Researcher: The target is an N-acetyltransferase from Pseudidiomarina.

Target sequence: MQTDLTIRQARAADVPQLEALERNTYALEGYPSALFYQAIAQWPEFTIVATKSNRVLGYLLAAPGTNSELWIMSLLIDSMARGQGIGAVLVKHLINHISQSPSKFKHLKLSVSPTNLAAIALYQKMGFSTQNQIDDFLGPGEPRLIMRY

Starting minibinder: MITKEEYEELKKEMDKEWDAFIDAFPNLNPDRGMSEEEKKENKKIYDKLTKKYRKKFKEKIEQN

Modeller: All structures and outcomes here are computer predictions, with no laboratory measurement behind them.

Researcher: Is Asp31→Glu, in the binder's loop, predicted to impair binding?

Modeller: No, predicted binding is left about intact. The side chain stops hydrogen bonding to the target's Ser111 and rests on Met73 instead of Leu138. Its backbone bonds to Ser111 and Arg144 survive, so these may matter more. The starting design remains our template.

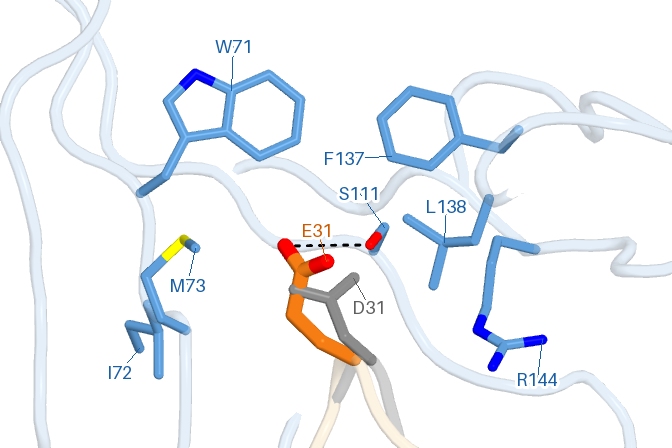
Asp31→Glu near the target's Met73, Ser111 and Arg144, with the old side chain gray, the new one orange and target residues blue. Dashes in these pictures mark polar contacts in a single prediction; the discussion ignores those that don't recur across predictions.

Researcher: Will the target be bound less tightly after Asp19→His, in the first helix?

Modeller: Yes, far less tightly, the model predicts. Asp19 forms a salt bridge with the target's Lys125, which histidine cannot replace for lack of a negative charge. That is a plausible cause, though the variant has no reliable placement to inspect. We keep the template.

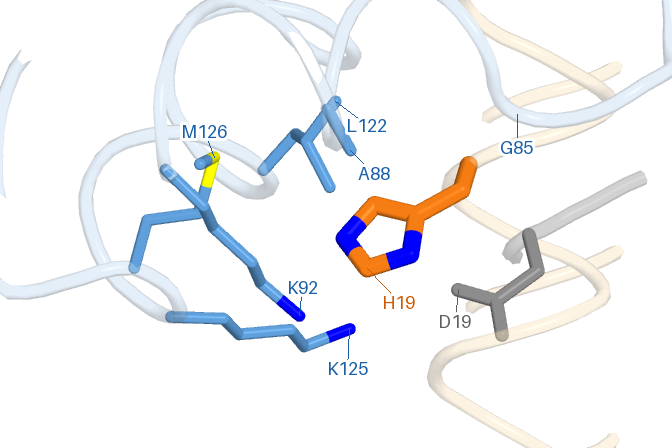
Asp19→His near the target's Leu122 and Lys125.

Researcher: Briefly: Pro26→Asp, Asp31→Asn and Met34→Lys together, and binding?

Modeller: They impair it severely in the prediction and are dropped. In the template's loop, Pro26 sits against the target's Ile77 and Ser79, Asp31 bonds to Ser111, and Met34 touches Asn116. The new complex is too uncertain to read, and no single change can be blamed.

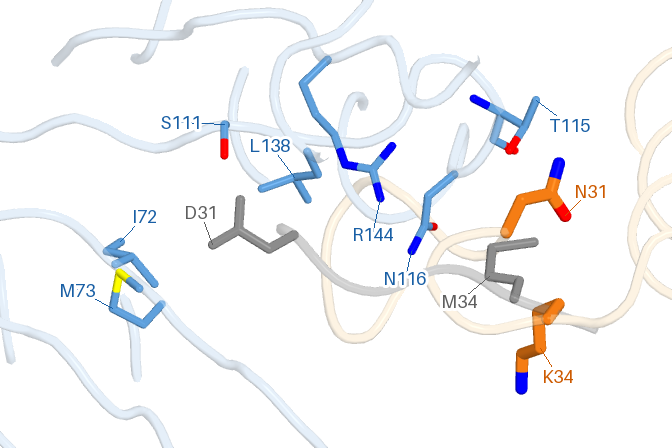
Asp31→Asn and Met34→Lys, laid onto the template's pose, near the target's Ser111, Asn116 and Arg144.

Researcher: Do Asp19→Glu, Asp23→Leu and Pro30→Trp impair binding?

Modeller: Yes, predicted binding is badly impaired, so the template stands. Glutamate keeps the charge facing the target's Lys125, but leucine cannot make Asp23's side-chain bond to Gly85. Tryptophan may be too bulky where Pro30 nestles among the target's Ile72, Met73, Ser74 and Leu110. With no trustworthy pose, these effects cannot be separated.

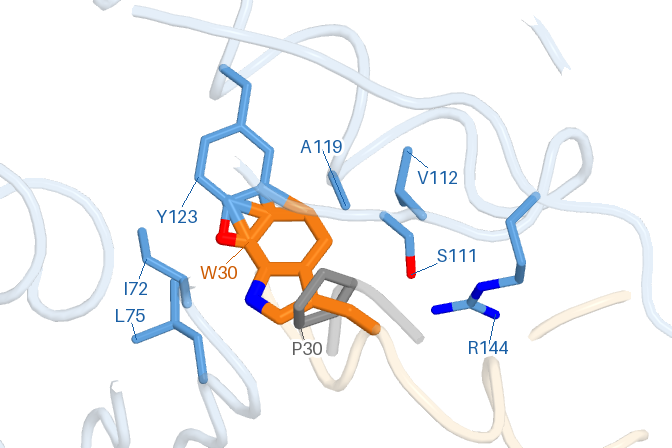
Pro30→Trp near the target's Ile72, Val112 and Tyr123.

Researcher: Will binding be less tight after Pro26→Asp, Asn27→Leu and Asn29→Pro, all in the loop?

Modeller: Yes, it is expected to be much less tight, and none is kept. Asn27 hydrogen bonds to the target's Tyr26, while Asn29 bonds to Tyr26, Ser74 and the Leu75 backbone. Leucine and proline lack polar side chains, and proline also lacks a backbone NH. Any of the three changes could be responsible, since the model cannot place this design with confidence.

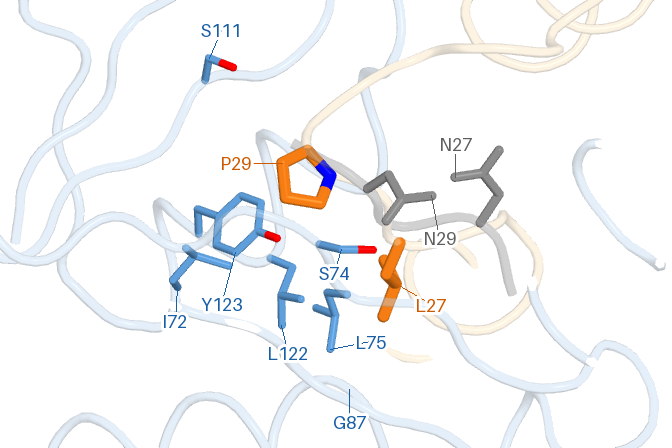
Asn29→Pro and Asn27→Leu near the target's Ser74, Leu75 and Tyr123.

Researcher: Briefly: Ala24→Val, at the end of the first helix, and binding?

Modeller: It impairs predicted binding sharply, leaving no dependable pose, and is discarded. Ala24 only grazes the target's Arg82, so contacts do not explain this. Branched valine may suit the helix end less well.

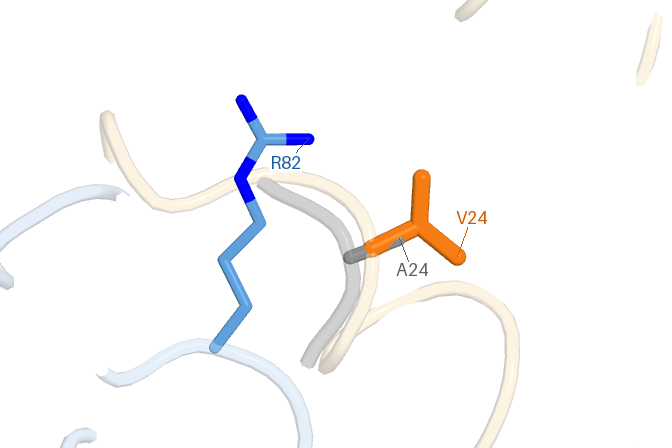
Ala24→Val beside the target's Arg82.

Researcher: Does Asn29→Ser impair binding?

Modeller: No, it improves predicted binding and becomes the template. Serine gives up the bond to the target's Tyr26 but keeps those to Ser74 and the Leu75 backbone. A shorter polar group may fit better against that strand. The binder's Pro26 also gains contact with the target's Arg82, although its Pro30 and Gly33 lose backbone bonds to Ser113 and Tyr26, respectively.

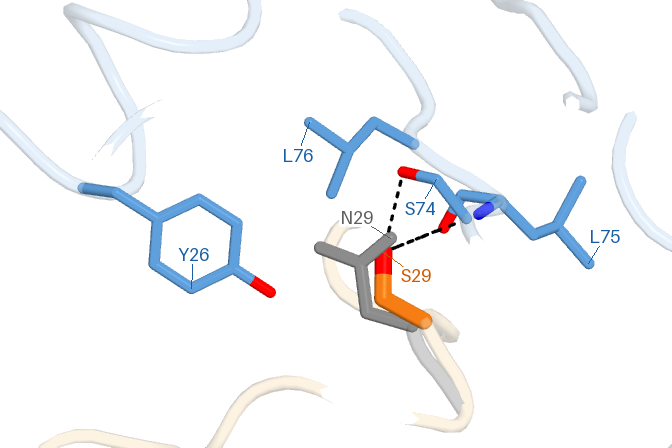
Asn29→Ser near the target's Tyr26, Ser74 and Leu75.

Researcher: Will the target be bound less tightly after Asp23→Asn, in the first helix?

Modeller: Yes, less tightly by prediction, so Asp23 stays. Asparagine keeps the backbone bond to the target's Gly83 but loses the side-chain bond to Gly85, and the binder's Pro26 slips off Arg82. These losses alone do not establish the cause.

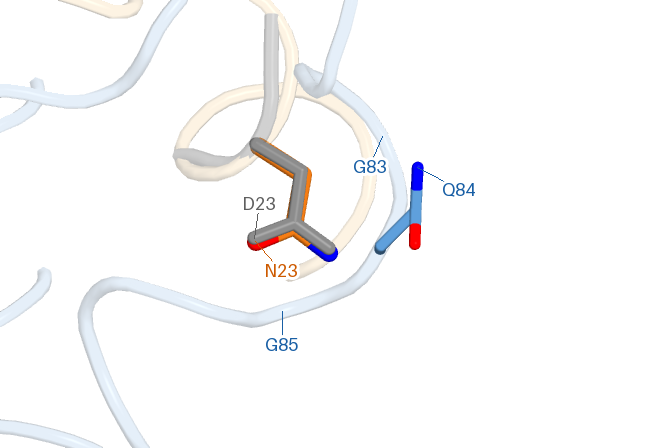
Asp23→Asn beside the target's Gly83, Gln84 and Gly85.

Researcher: Briefly: Asp31→Gly, Asn42→Gln and Gln63→Glu, and binding?

Modeller: They improve predicted binding, and all three enter the template. In the preceding template, Asp31 leans on the target's Met73 and lacks its earlier backbone bond to Ser111. Glycine restores that bond and keeps the one to Arg144, perhaps helped by its flexibility. In the second helix, the longer Gln42 retains bonds to the target's Leu117 and Ala118 backbone and adds one to Asn116. Position 63 has no lasting contact either way. The credit belongs to the set.

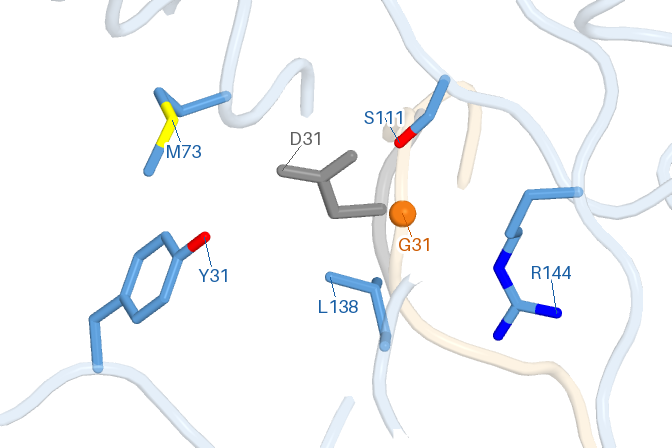
Asp31→Gly near the target's Met73, Ser111 and Arg144.

Researcher: Does Phe21→Val, in the first helix, impair binding?

Modeller: Yes, predicted binding is greatly impaired. The phenyl ring covers the target's Leu117 and Ala118, whereas valine makes no steady contact and is probably too short for that nonpolar patch. The binder's Pro26 also loses Arg82. Phe21 stays.

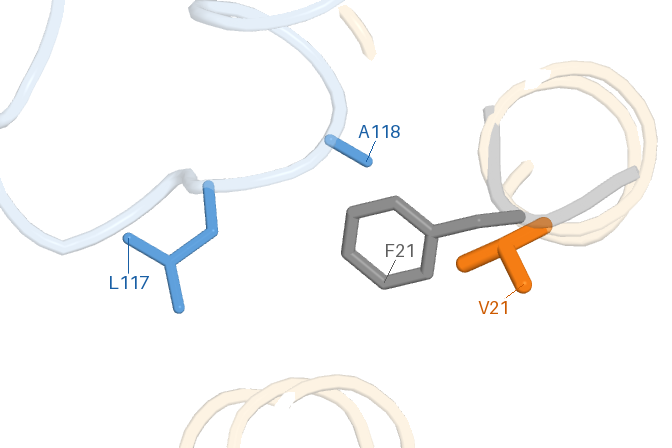
Phe21→Val near the target's Leu117 and Ala118.

Researcher: Will binding be less tight after Pro26→Tyr?

Modeller: Yes, far less tight in the model, so proline remains. Tyrosine retains the contacts with the target's Ile77, Ser79 and Arg82 and even adds Thr25. The binder's Ala24 gains a bond to Arg82, while its Asp23 loses the one to Gly85. This hardly explains so large a drop. Proline's rigidity may shape the loop, which would also fit the designs containing Pro26→Asp.

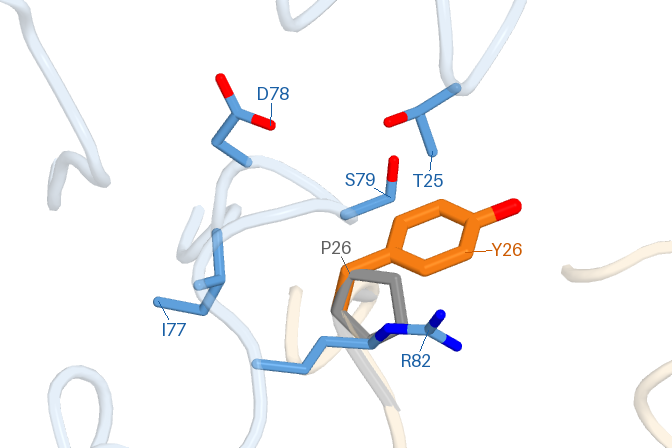
Pro26→Tyr near the target's Thr25, Ile77, Ser79 and Arg82.

Researcher: Briefly: Met34→Asn, in the loop, and binding?

Modeller: It improves predicted binding and joins the template. Methionine merely rests on the target's Thr115 and Asn116. Asparagine stays against Asn116 and hydrogen bonds to both the backbone and side chain of Thr115, so an amide seems better matched to this polar spot. The binder's Gly33 also regains its bond to the target's Tyr26.

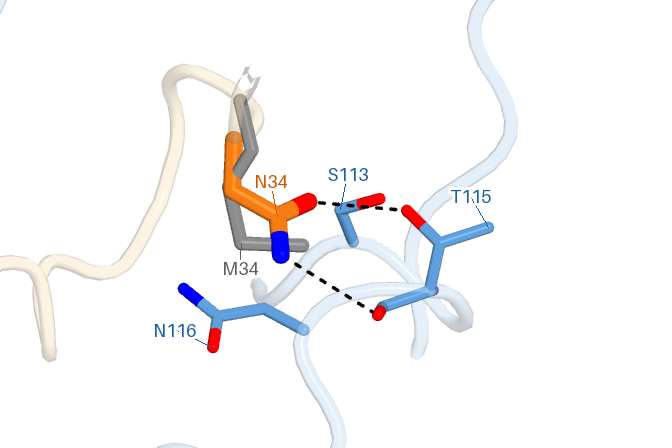
Met34→Asn near the target's Ser113, Thr115 and Asn116.

Researcher: Does Lys39→Leu, in the second helix, impair binding?

Modeller: Yes, predicted binding is impaired, and lysine is retained. Both residues touch the target's Thr115, but with leucine the binder's Asn34 trades a Thr115 bond for one to Asn116, and its Pro30 loses contact with Tyr123. The harm may therefore be indirect.

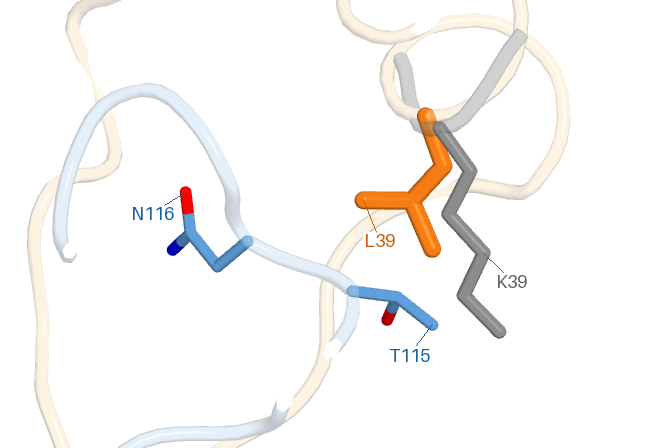
Lys39→Leu near the target's Thr115 and Asn116.

Researcher: Will the target be bound less tightly after Leu28→Ser, in the loop?

Modeller: Yes, less tightly, as modelled. Leucine fills a nonpolar hollow formed by the target's Leu75, Ala118, Ala119 and Leu122. Serine bonds to Tyr123 and the Leu75 backbone but gives up that packing, and the binder's Pro26 loses its backbone bond to Ile77. New contacts nearby apparently cannot compensate, so Leu28 stays.

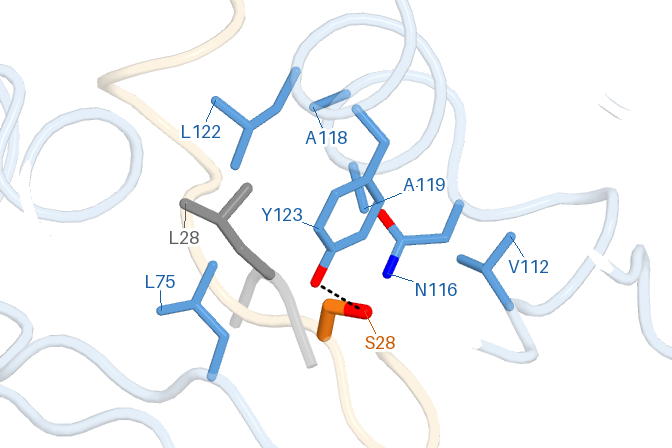
Leu28→Ser near the target's Leu75, Ala118, Leu122 and Tyr123.

Researcher: Briefly: Gln42→Thr and binding?

Modeller: No real effect is predicted, and the template is unchanged. Threonine only brushes the target, losing glutamine's bonds to Asn116, Leu117 and Ala118. Those bonds seem dispensable, which cautions against crediting Gln42 for the earlier joint gain.

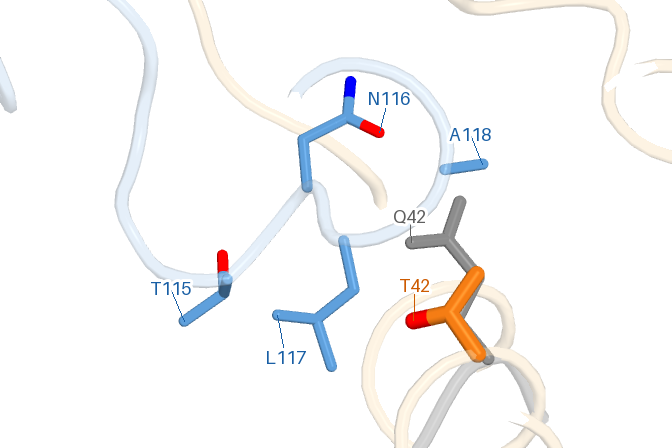
Gln42→Thr near the target's Asn116, Leu117 and Ala118.

Researcher: Does Asp23→Ser impair binding?

Modeller: No, predicted binding is left about intact, and the template keeps aspartate. As with asparagine, the backbone bond to the target's Gly83 persists while the Gly85 bond and the binder's Pro26 contact with Arg82 disappear. Those losses therefore do not explain why asparagine fares worse, though the two changes are made on different templates.

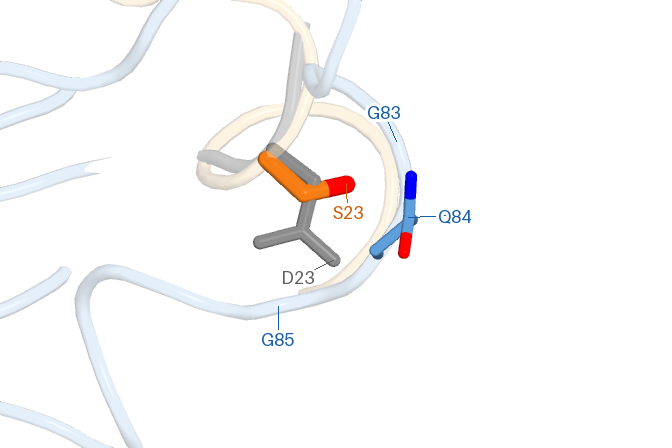
Asp23→Ser beside the target's Gly83, Gln84 and Gly85.

Researcher: Which design is best overall?

Modeller: The one carrying Asn29→Ser, Asp31→Gly, Met34→Asn, Asn42→Gln and Gln63→Glu. It is predicted to bind far better than the starting design, with a confidently modelled interface.

Final sequence: MITKEEYEELKKEMDKEWDAFIDAFPNLSPGRGNSEEEKKEQKKIYDKLTKKYRKKFKEKIEEN

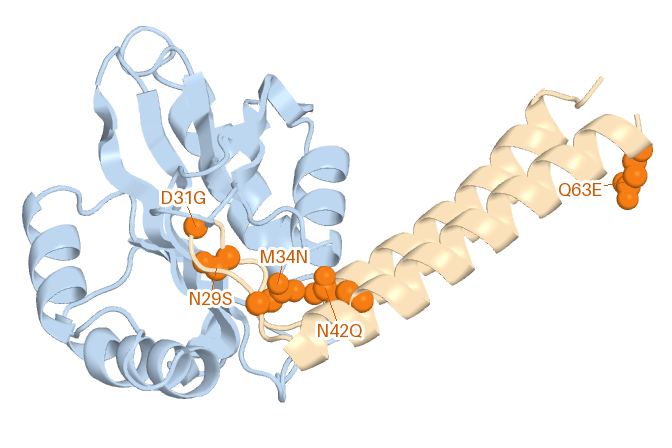
The whole final complex, with the target pale blue, the binder pale orange and side chains that differ from the start as orange spheres.

Researcher: What does this target want from a binder?

Modeller: The predictions favor a loop whose backbone bonds to the target's Leu75, Ile77 and Ser111. In that loop they favor proline at 26, leucine at 28 for the nonpolar hollow, a small polar serine at 29 and asparagine at 34 facing the target's Thr115. Pro30 and Gly31 belong to the best design, but neither is tested alone.

In the binder's helices, they favor a negative charge at 19 opposite the target's Lys125, a large nonpolar ring at 21 over Leu117 and Ala118, alanine at 24 and lysine at 39. Position 42 tolerates threonine, and 23 accepts serine more readily than asparagine. They argue against shrinking the binder's Phe21 or Leu28, replacing its Pro26, or assuming that extra contacts make a better design.